# Mutational analysis of a nanobody against a Fibrobacter DUF2147 protein

The target is a DUF2147 domain-containing protein from an unclassified Fibrobacter.

Target sequence: MKKIFFTIFFCLATLAAEAQVDKILGPWTAIDPDTDKPYATVLIYKSSNGLYYGKLTEILDSDDPADQKLIGTIIIKDMKEDDGMLKGGSIYDPEENKTYHGKISLTKDGRLEMRGSLDRWGLLGATEYWKRSKK

Starting nanobody (numbered sequentially along the chain): EVQLLESGGGEVQPGGSLRLSCAASGFTFSSYFMSWYRQAPGKQREWVSTILNDGDSDYAESVKGRFTISRDNAKNTLYLQMSSLRAEDTAVYYCAAAQAGYGSRSPPLYWGQGTLVTVKP

Co-folded model of the target and the binder:
């Protein structure tokens, strides 16, 4: 009875972690933390290699053809599931042409917490909160 | 008054080495994360390396394997050992101090005045 109960708890915990990361997948509207205005749409997906990526699918704050050429850029790369979050990969900012260490998680209210940092610990960085897209 | 005073900059040939120092005063040095940044002419300031209170460290990809950050908490001094220097390492190098931040932005709290490193072409 105790061994059966222990096995059940282990399986339930594993399923909960995978289900939490599955909620990160799909289209997200990027929100500028300074203006609170949407600026892009990003599609987060799992690749056949088992890692997670994010592709820029729309530019919302500019009609400039030079900005529109950024559509299709992979801005989230090589993220791994870890404890219900995505970690260990990178976030690319094409306007700055800079790459950051990435941490991605869901908030309790269903927003996406996007933290990019210079250091691998997440100490010297910035956080954005994105909203799920209906598209 | 908080002070961060960099020294050890100068001219070097490509492939050469330099050791930068940053003397700190006016705060509890051992409780801060210490960093080096650099700014080349006409460019934005860029992060080079950070060392934690316990000596664990991280580096920008462009300097990894060539630069070593270290600290001496008893002397309130931060160091950057630079080797295999290249022309693109030419910049003013800044010492910076930060504490952990969980806000939307986590910039360093204190900055030094900088020391110039020139790697001859």

All complexes described here are computed models, and the binding outcomes drawn from them are predictions rather than measurements.

Step 1. Arg105Lys changes a residue in the binder's CDR3 that forms a salt bridge with target Asp34. Predicted binding is essentially unchanged, and the starting design remains the running best. Lysine makes the same salt bridge, which suggests that either positively charged side chain can serve here.

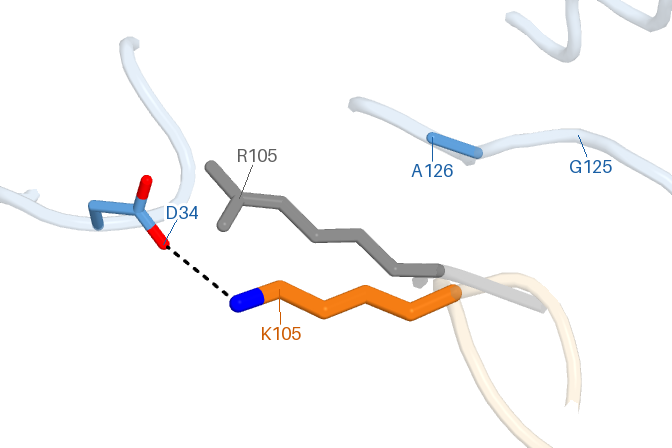
Arg105Lys with target Asp34, Gly125 and Ala126; in close-ups the old side chain is gray, the new one orange and target residues blue. The close-ups each come from a single predicted structure, whose polar contacts are dashed; the text counts only contacts that most of the models share.

Step 2. Asp56Trp replaces a CDR2 residue that pairs with the charge of target Arg120 and rests against target Trp121. Predicted affinity falls sharply, and the mutation is dropped. The variant cannot be placed on the target with confidence. Loss of the negative charge, the bulk of the indole ring, or both may be responsible.

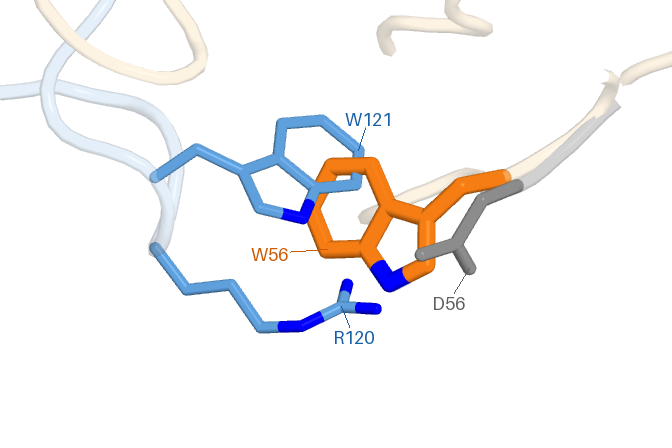
Asp56Trp laid onto the earlier design's pose, with target Arg120 and Trp121.

Step 3. Ser106Pro alters a CDR3 serine that hydrogen-bonds to target Arg115 and, backbone to backbone, to target Gly125. Predicted binding is improved, and the variant becomes the running best. Proline gives up those bonds and lies against target Ala126. Elsewhere, binder Tyr102 gains a hydrogen bond to the backbone of target Trp121 and contact with Gly122, while binder Pro107 meets target Leu124. Proline restricts the backbone, and may hold CDR3 in a shape that fits this stretch of the target more closely.

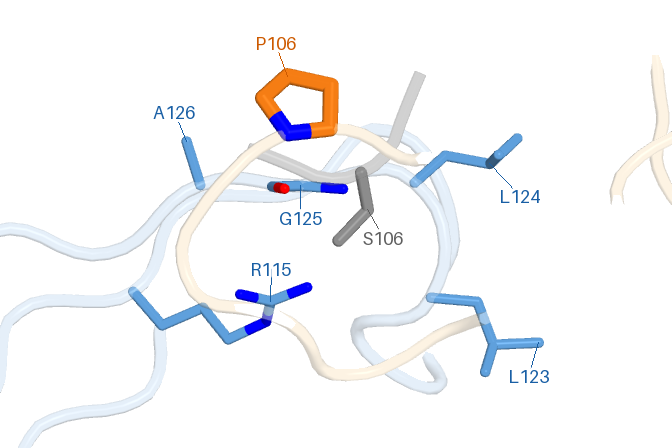
Ser106Pro with target Arg115, Leu123, Leu124, Gly125 and Ala126.

Step 4. Phe33Trp enlarges a CDR1 aromatic residue that sits against target Leu123. The variant underperforms the running best by a wide margin in silico and is not kept. No reliable binding mode emerges. A plausible reading is that the space beside the leucine accommodates a phenyl ring but not the larger indole.

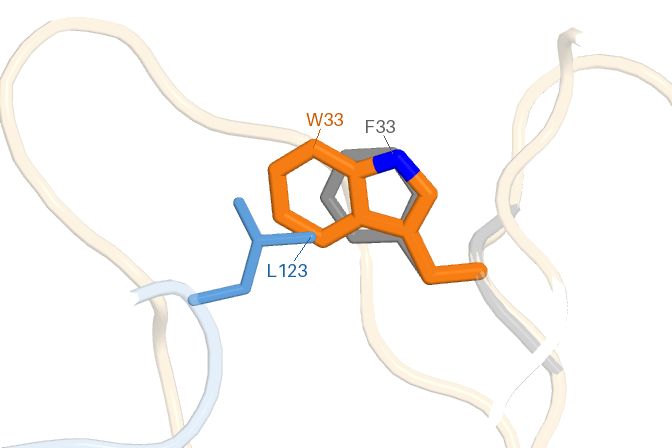
Phe33Trp laid onto the earlier design's pose, with target Leu123.

Step 5. Asp58Glu lengthens a CDR2 side chain that forms a salt bridge with target Arg120, hydrogen-bonds to its backbone, and lies against both Arg120 and Trp121. Predicted affinity decreases greatly, so aspartate stays. The model finds no dependable pose. Because the charge is preserved, the result suggests that these interactions depend on the short reach of aspartate.

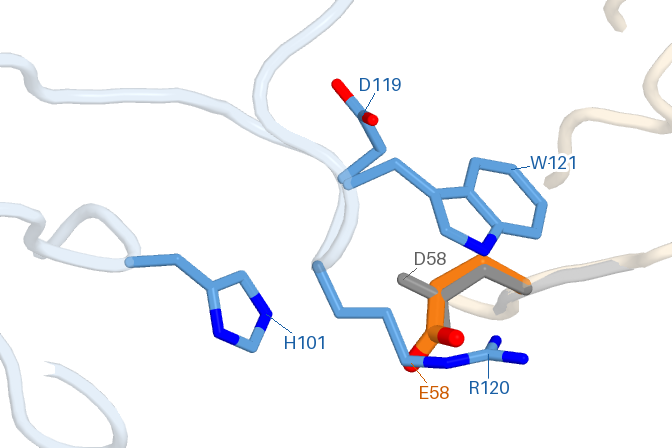
Asp58Glu laid onto the earlier design's pose, with target His101, Asp119, Arg120 and Trp121.

Step 6. Leu109Ile exchanges a CDR3 residue that only grazes target Leu124. The variant is far inferior by the score and is discarded. Its placement on the target is uncertain, and the marginal original contact does not explain so large an effect. Isoleucine branches closer to the backbone, which might disturb the conformation of CDR3.

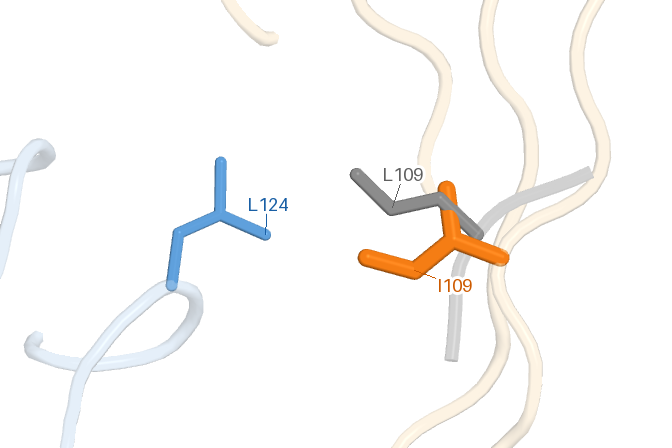
Leu109Ile laid onto the earlier design's pose, with target Leu124.

Step 7. Leu52Trp puts an aromatic ring in place of a CDR2 leucine that contacts target Trp121. Predicted binding is strongly reduced, and the running best stands. The complex is not confidently modelled. Binder Thr50, Asp56 and Asp58 also gather around the target tryptophan, so there may be too little room for a bulkier neighbour.

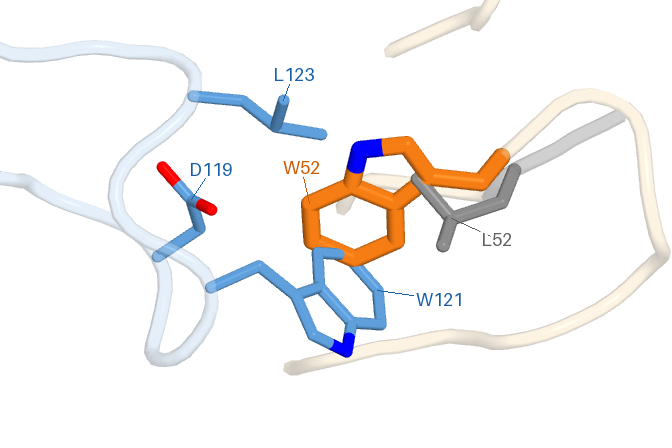
Leu52Trp laid onto the earlier design's pose, with target Asp119, Trp121 and Leu123.

Step 8. Pro107Ala removes a CDR3 proline ring that rests on target Leu124. Predicted affinity falls, and proline is retained. Alanine makes no stable contact with the target, and binder Tyr102 loses its hydrogen bond to the target Trp121 backbone and its contacts with Gly122 and Leu123. These more distant losses suggest that the proline helps to shape the whole loop.

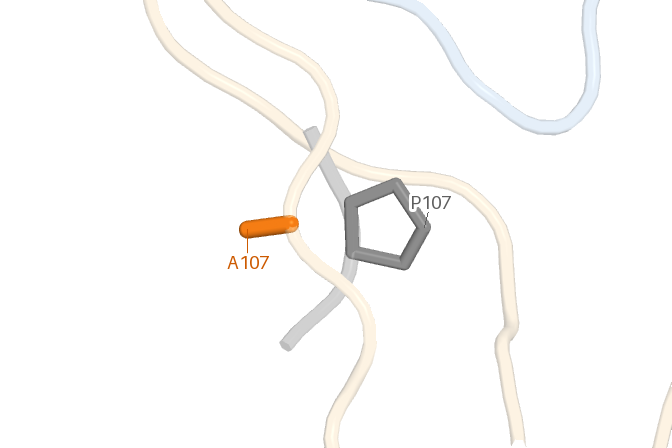
Pro107Ala, with the old binder laid onto the new pose and no target residue close enough to be drawn.

Step 9. Ala98Gly removes a methyl group near the start of CDR3, at a position with no persistent target contact. Predicted affinity rises, and the mutation joins Ser106Pro in the running best. Glycine makes no steady contact either, so direct interactions do not explain the gain. Its greater backbone freedom may let the loop settle more favorably.

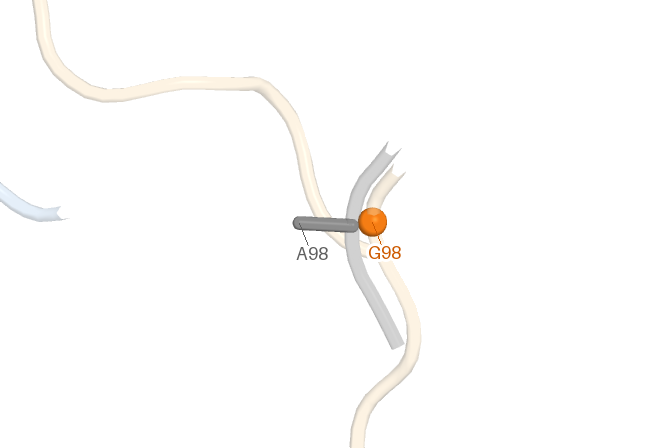
Ala98Gly, with no target residue close enough to be drawn.

Step 10. Asp58Arg reverses the charge of the CDR2 residue that engages the side chain and backbone of target Arg120 and touches Trp121. The variant underperforms severely in silico and is set aside. It yields no trustworthy pose. Repulsion from Arg120 is likely, although the glutamate result in step 5 implies that extra length alone could be damaging.

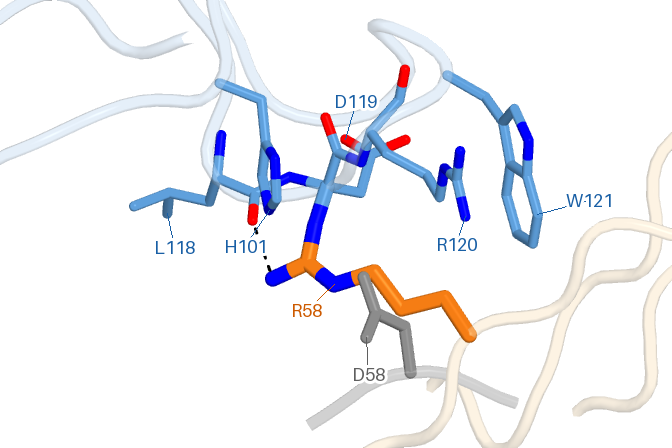
Asp58Arg with target His101, Leu118, Asp119, Arg120 and Trp121.

Step 11. Ser57Thr adds a methyl group to a CDR2 residue whose backbone hydrogen-bonds to target Arg120. Predicted affinity stays about level, and the running best keeps serine. Threonine preserves the bond, probably because a main-chain interaction is little affected by so modest a change of side chain.

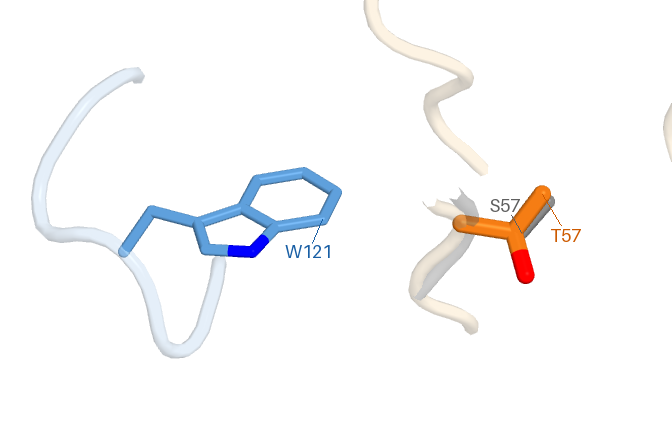
Ser57Thr with target Trp121.

Step 12. Tyr102Pro replaces a CDR3 tyrosine that lies against target Gly122. The two designs are comparable by the score, and the mutation is not carried forward. Proline has no lasting contact with the target. The tyrosine contact therefore seems to contribute little, unless a stiffer backbone offsets its loss.

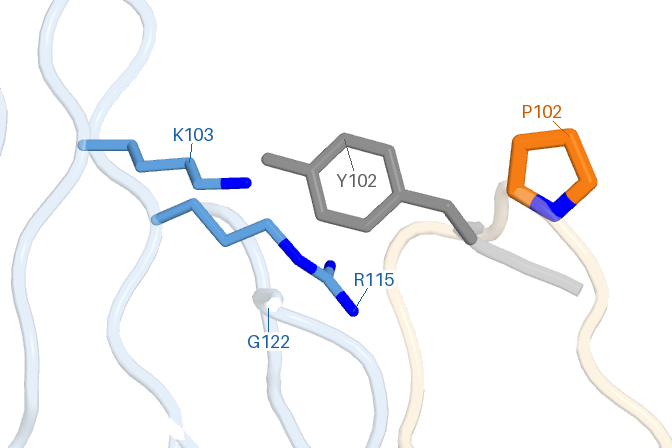
Tyr102Pro with target Lys103, Arg115 and Gly122.

Step 13. Gly103Gln adds a side chain where the CDR3 backbone hydrogen-bonds to target Arg115. Predicted binding is effectively unchanged, so glycine remains. The glutamine backbone keeps that bond and also bonds to target Thr127, while binder Tyr102 loses contact with target Gly122. The gain and the loss may cancel, or each may be minor.

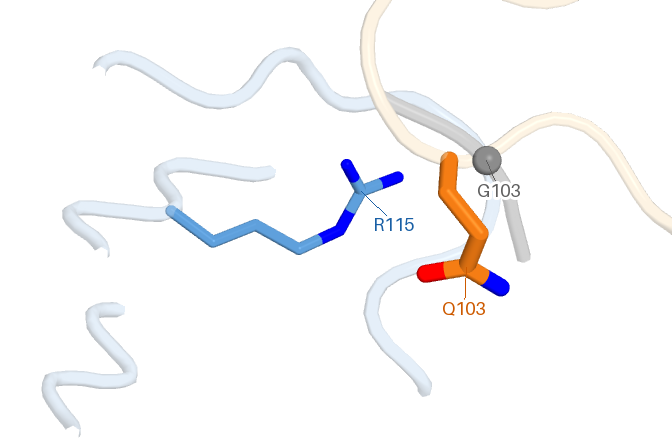
Gly103Gln with target Arg115.

Step 14. Pro107Leu substitutes a larger, flexible hydrophobic residue for the CDR3 proline that contacts target Leu124. Predicted affinity decreases, and the mutation is dropped. Leucine finds no steady partner. Binder Tyr102 and Pro106 also lose their contacts with target Gly122 and Ala126, respectively, and binder Gly103 loses its hydrogen bond to target Arg115. Together with step 8, this points to a need for proline's backbone constraint, which hydrophobic character does not replace.

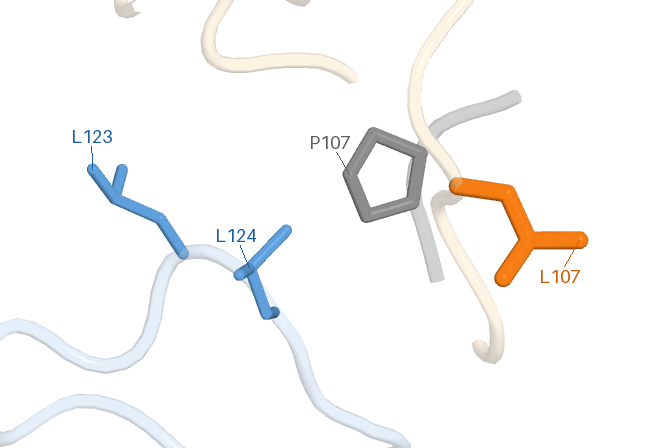
Pro107Leu with target Leu123 and Leu124.

Step 15. Gly101Thr introduces a small branched side chain at a CDR3 position that only brushes target Leu123. The variant outperforms the running best in silico and takes its place. Threonine has no consistent target contact, leaving the gain without a direct explanation. It may narrow the range of shapes open to the loop, since it is less flexible than glycine.

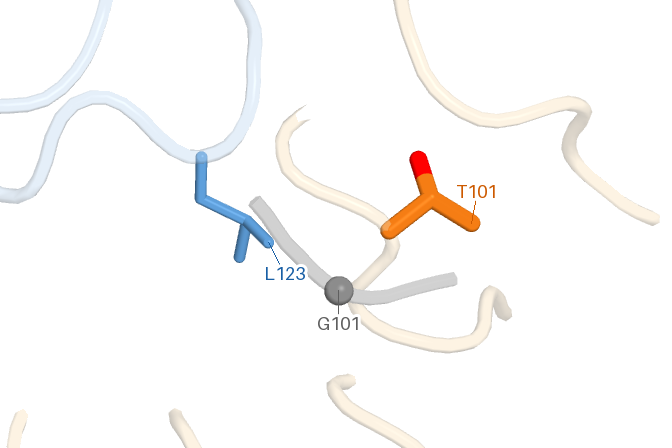
Gly101Thr with target Leu123.

Step 16. Asp58Gln puts a neutral amide at the CDR2 position that holds target Arg120 by a salt bridge and a hydrogen bond and adjoins Trp121. Predicted binding is greatly reduced, and aspartate is again retained. No convincing bound arrangement is found. Glutamine has the length of glutamate without its charge, so the result fits a requirement for a short acidic side chain.

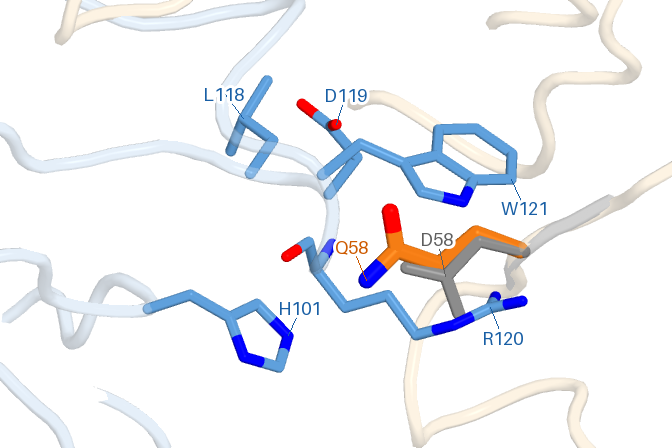
Asp58Gln laid onto the earlier design's pose, with target His101, Leu118, Asp119, Arg120 and Trp121.

Step 17. Pro106His replaces the CDR3 proline from step 3, which now lies along target Gly125 and Ala126. Predicted affinity falls steeply, and proline stays. Histidine makes only glancing contact with target Leu124. Binder Tyr102 parts from target Gly122 and Leu123, and binder Asp56 loses a hydrogen bond to target Trp121. A larger residue without proline's constraint probably fits poorly against these small target residues and shifts the wider interface.

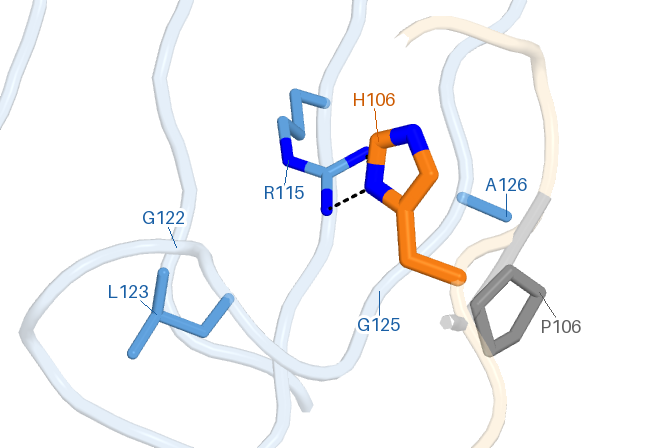
Pro106His with target Arg115, Gly122, Leu123, Gly125 and Ala126.

Step 18. Asp56Glu extends the CDR2 residue that forms a salt bridge with target Arg120 and both hydrogen-bonds to and rests against target Trp121. Predicted binding is about the same, and the running best is kept. Glutamate reproduces all of these interactions. Unlike position 58, this site appears to tolerate a longer side chain when the acidic group is preserved.

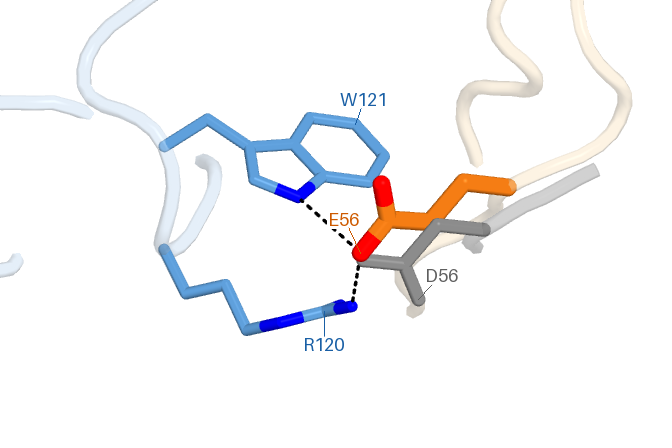
Asp56Glu with target Arg120 and Trp121.

The best design overall is Ala98Gly/Gly101Thr/Ser106Pro. It is far superior to the starting nanobody by the score, and its interface is predicted with moderate confidence.

Final sequence: EVQLLESGGGEVQPGGSLRLSCAASGFTFSSYFMSWYRQAPGKQREWVSTILNDGDSDYAESVKGRFTISRDNAKNTLYLQMSSLRAEDTAVYYCAAGQATYGSRPPPLYWGQGTLVTVKP

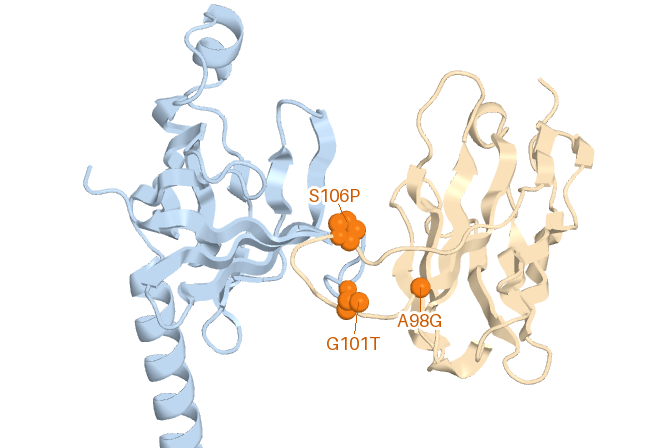
The whole final complex, with the target pale blue, the binder pale orange and the side chains that differ from the start as orange spheres.

The predictions favor a binder that grips the target loop from Leu118 to Leu124 and follows the adjoining strand to Thr127. Target Arg120 calls for acidic partners in CDR2: aspartate at binder position 58, where glutamate, glutamine and arginine all fare far worse, and either aspartate or glutamate at 56. The loop's hydrophobic residues are met by binder Leu52 against target Trp121 and binder Phe33 against target Leu123 and Leu124. Binder Trp47 and Thr50 add to this packing in the model, but neither is tested by mutation.

In CDR3, the predictions favor prolines at 106 and 107, facing target Leu124 to Ala126, along with glycine at 98 and threonine at 101, which may act through loop shape. Binder position 105 accepts arginine or lysine opposite target Asp34. Binder positions 57, 103 and 104 bond through their backbones, and the side-chain changes tried at 57 and 103 are tolerated, as is proline at 102. The changes to avoid, by these predictions, are tryptophan at binder positions 33, 52 or 56, a longer side chain at 58, isoleucine at 109, and loss of the proline at 106 or 107.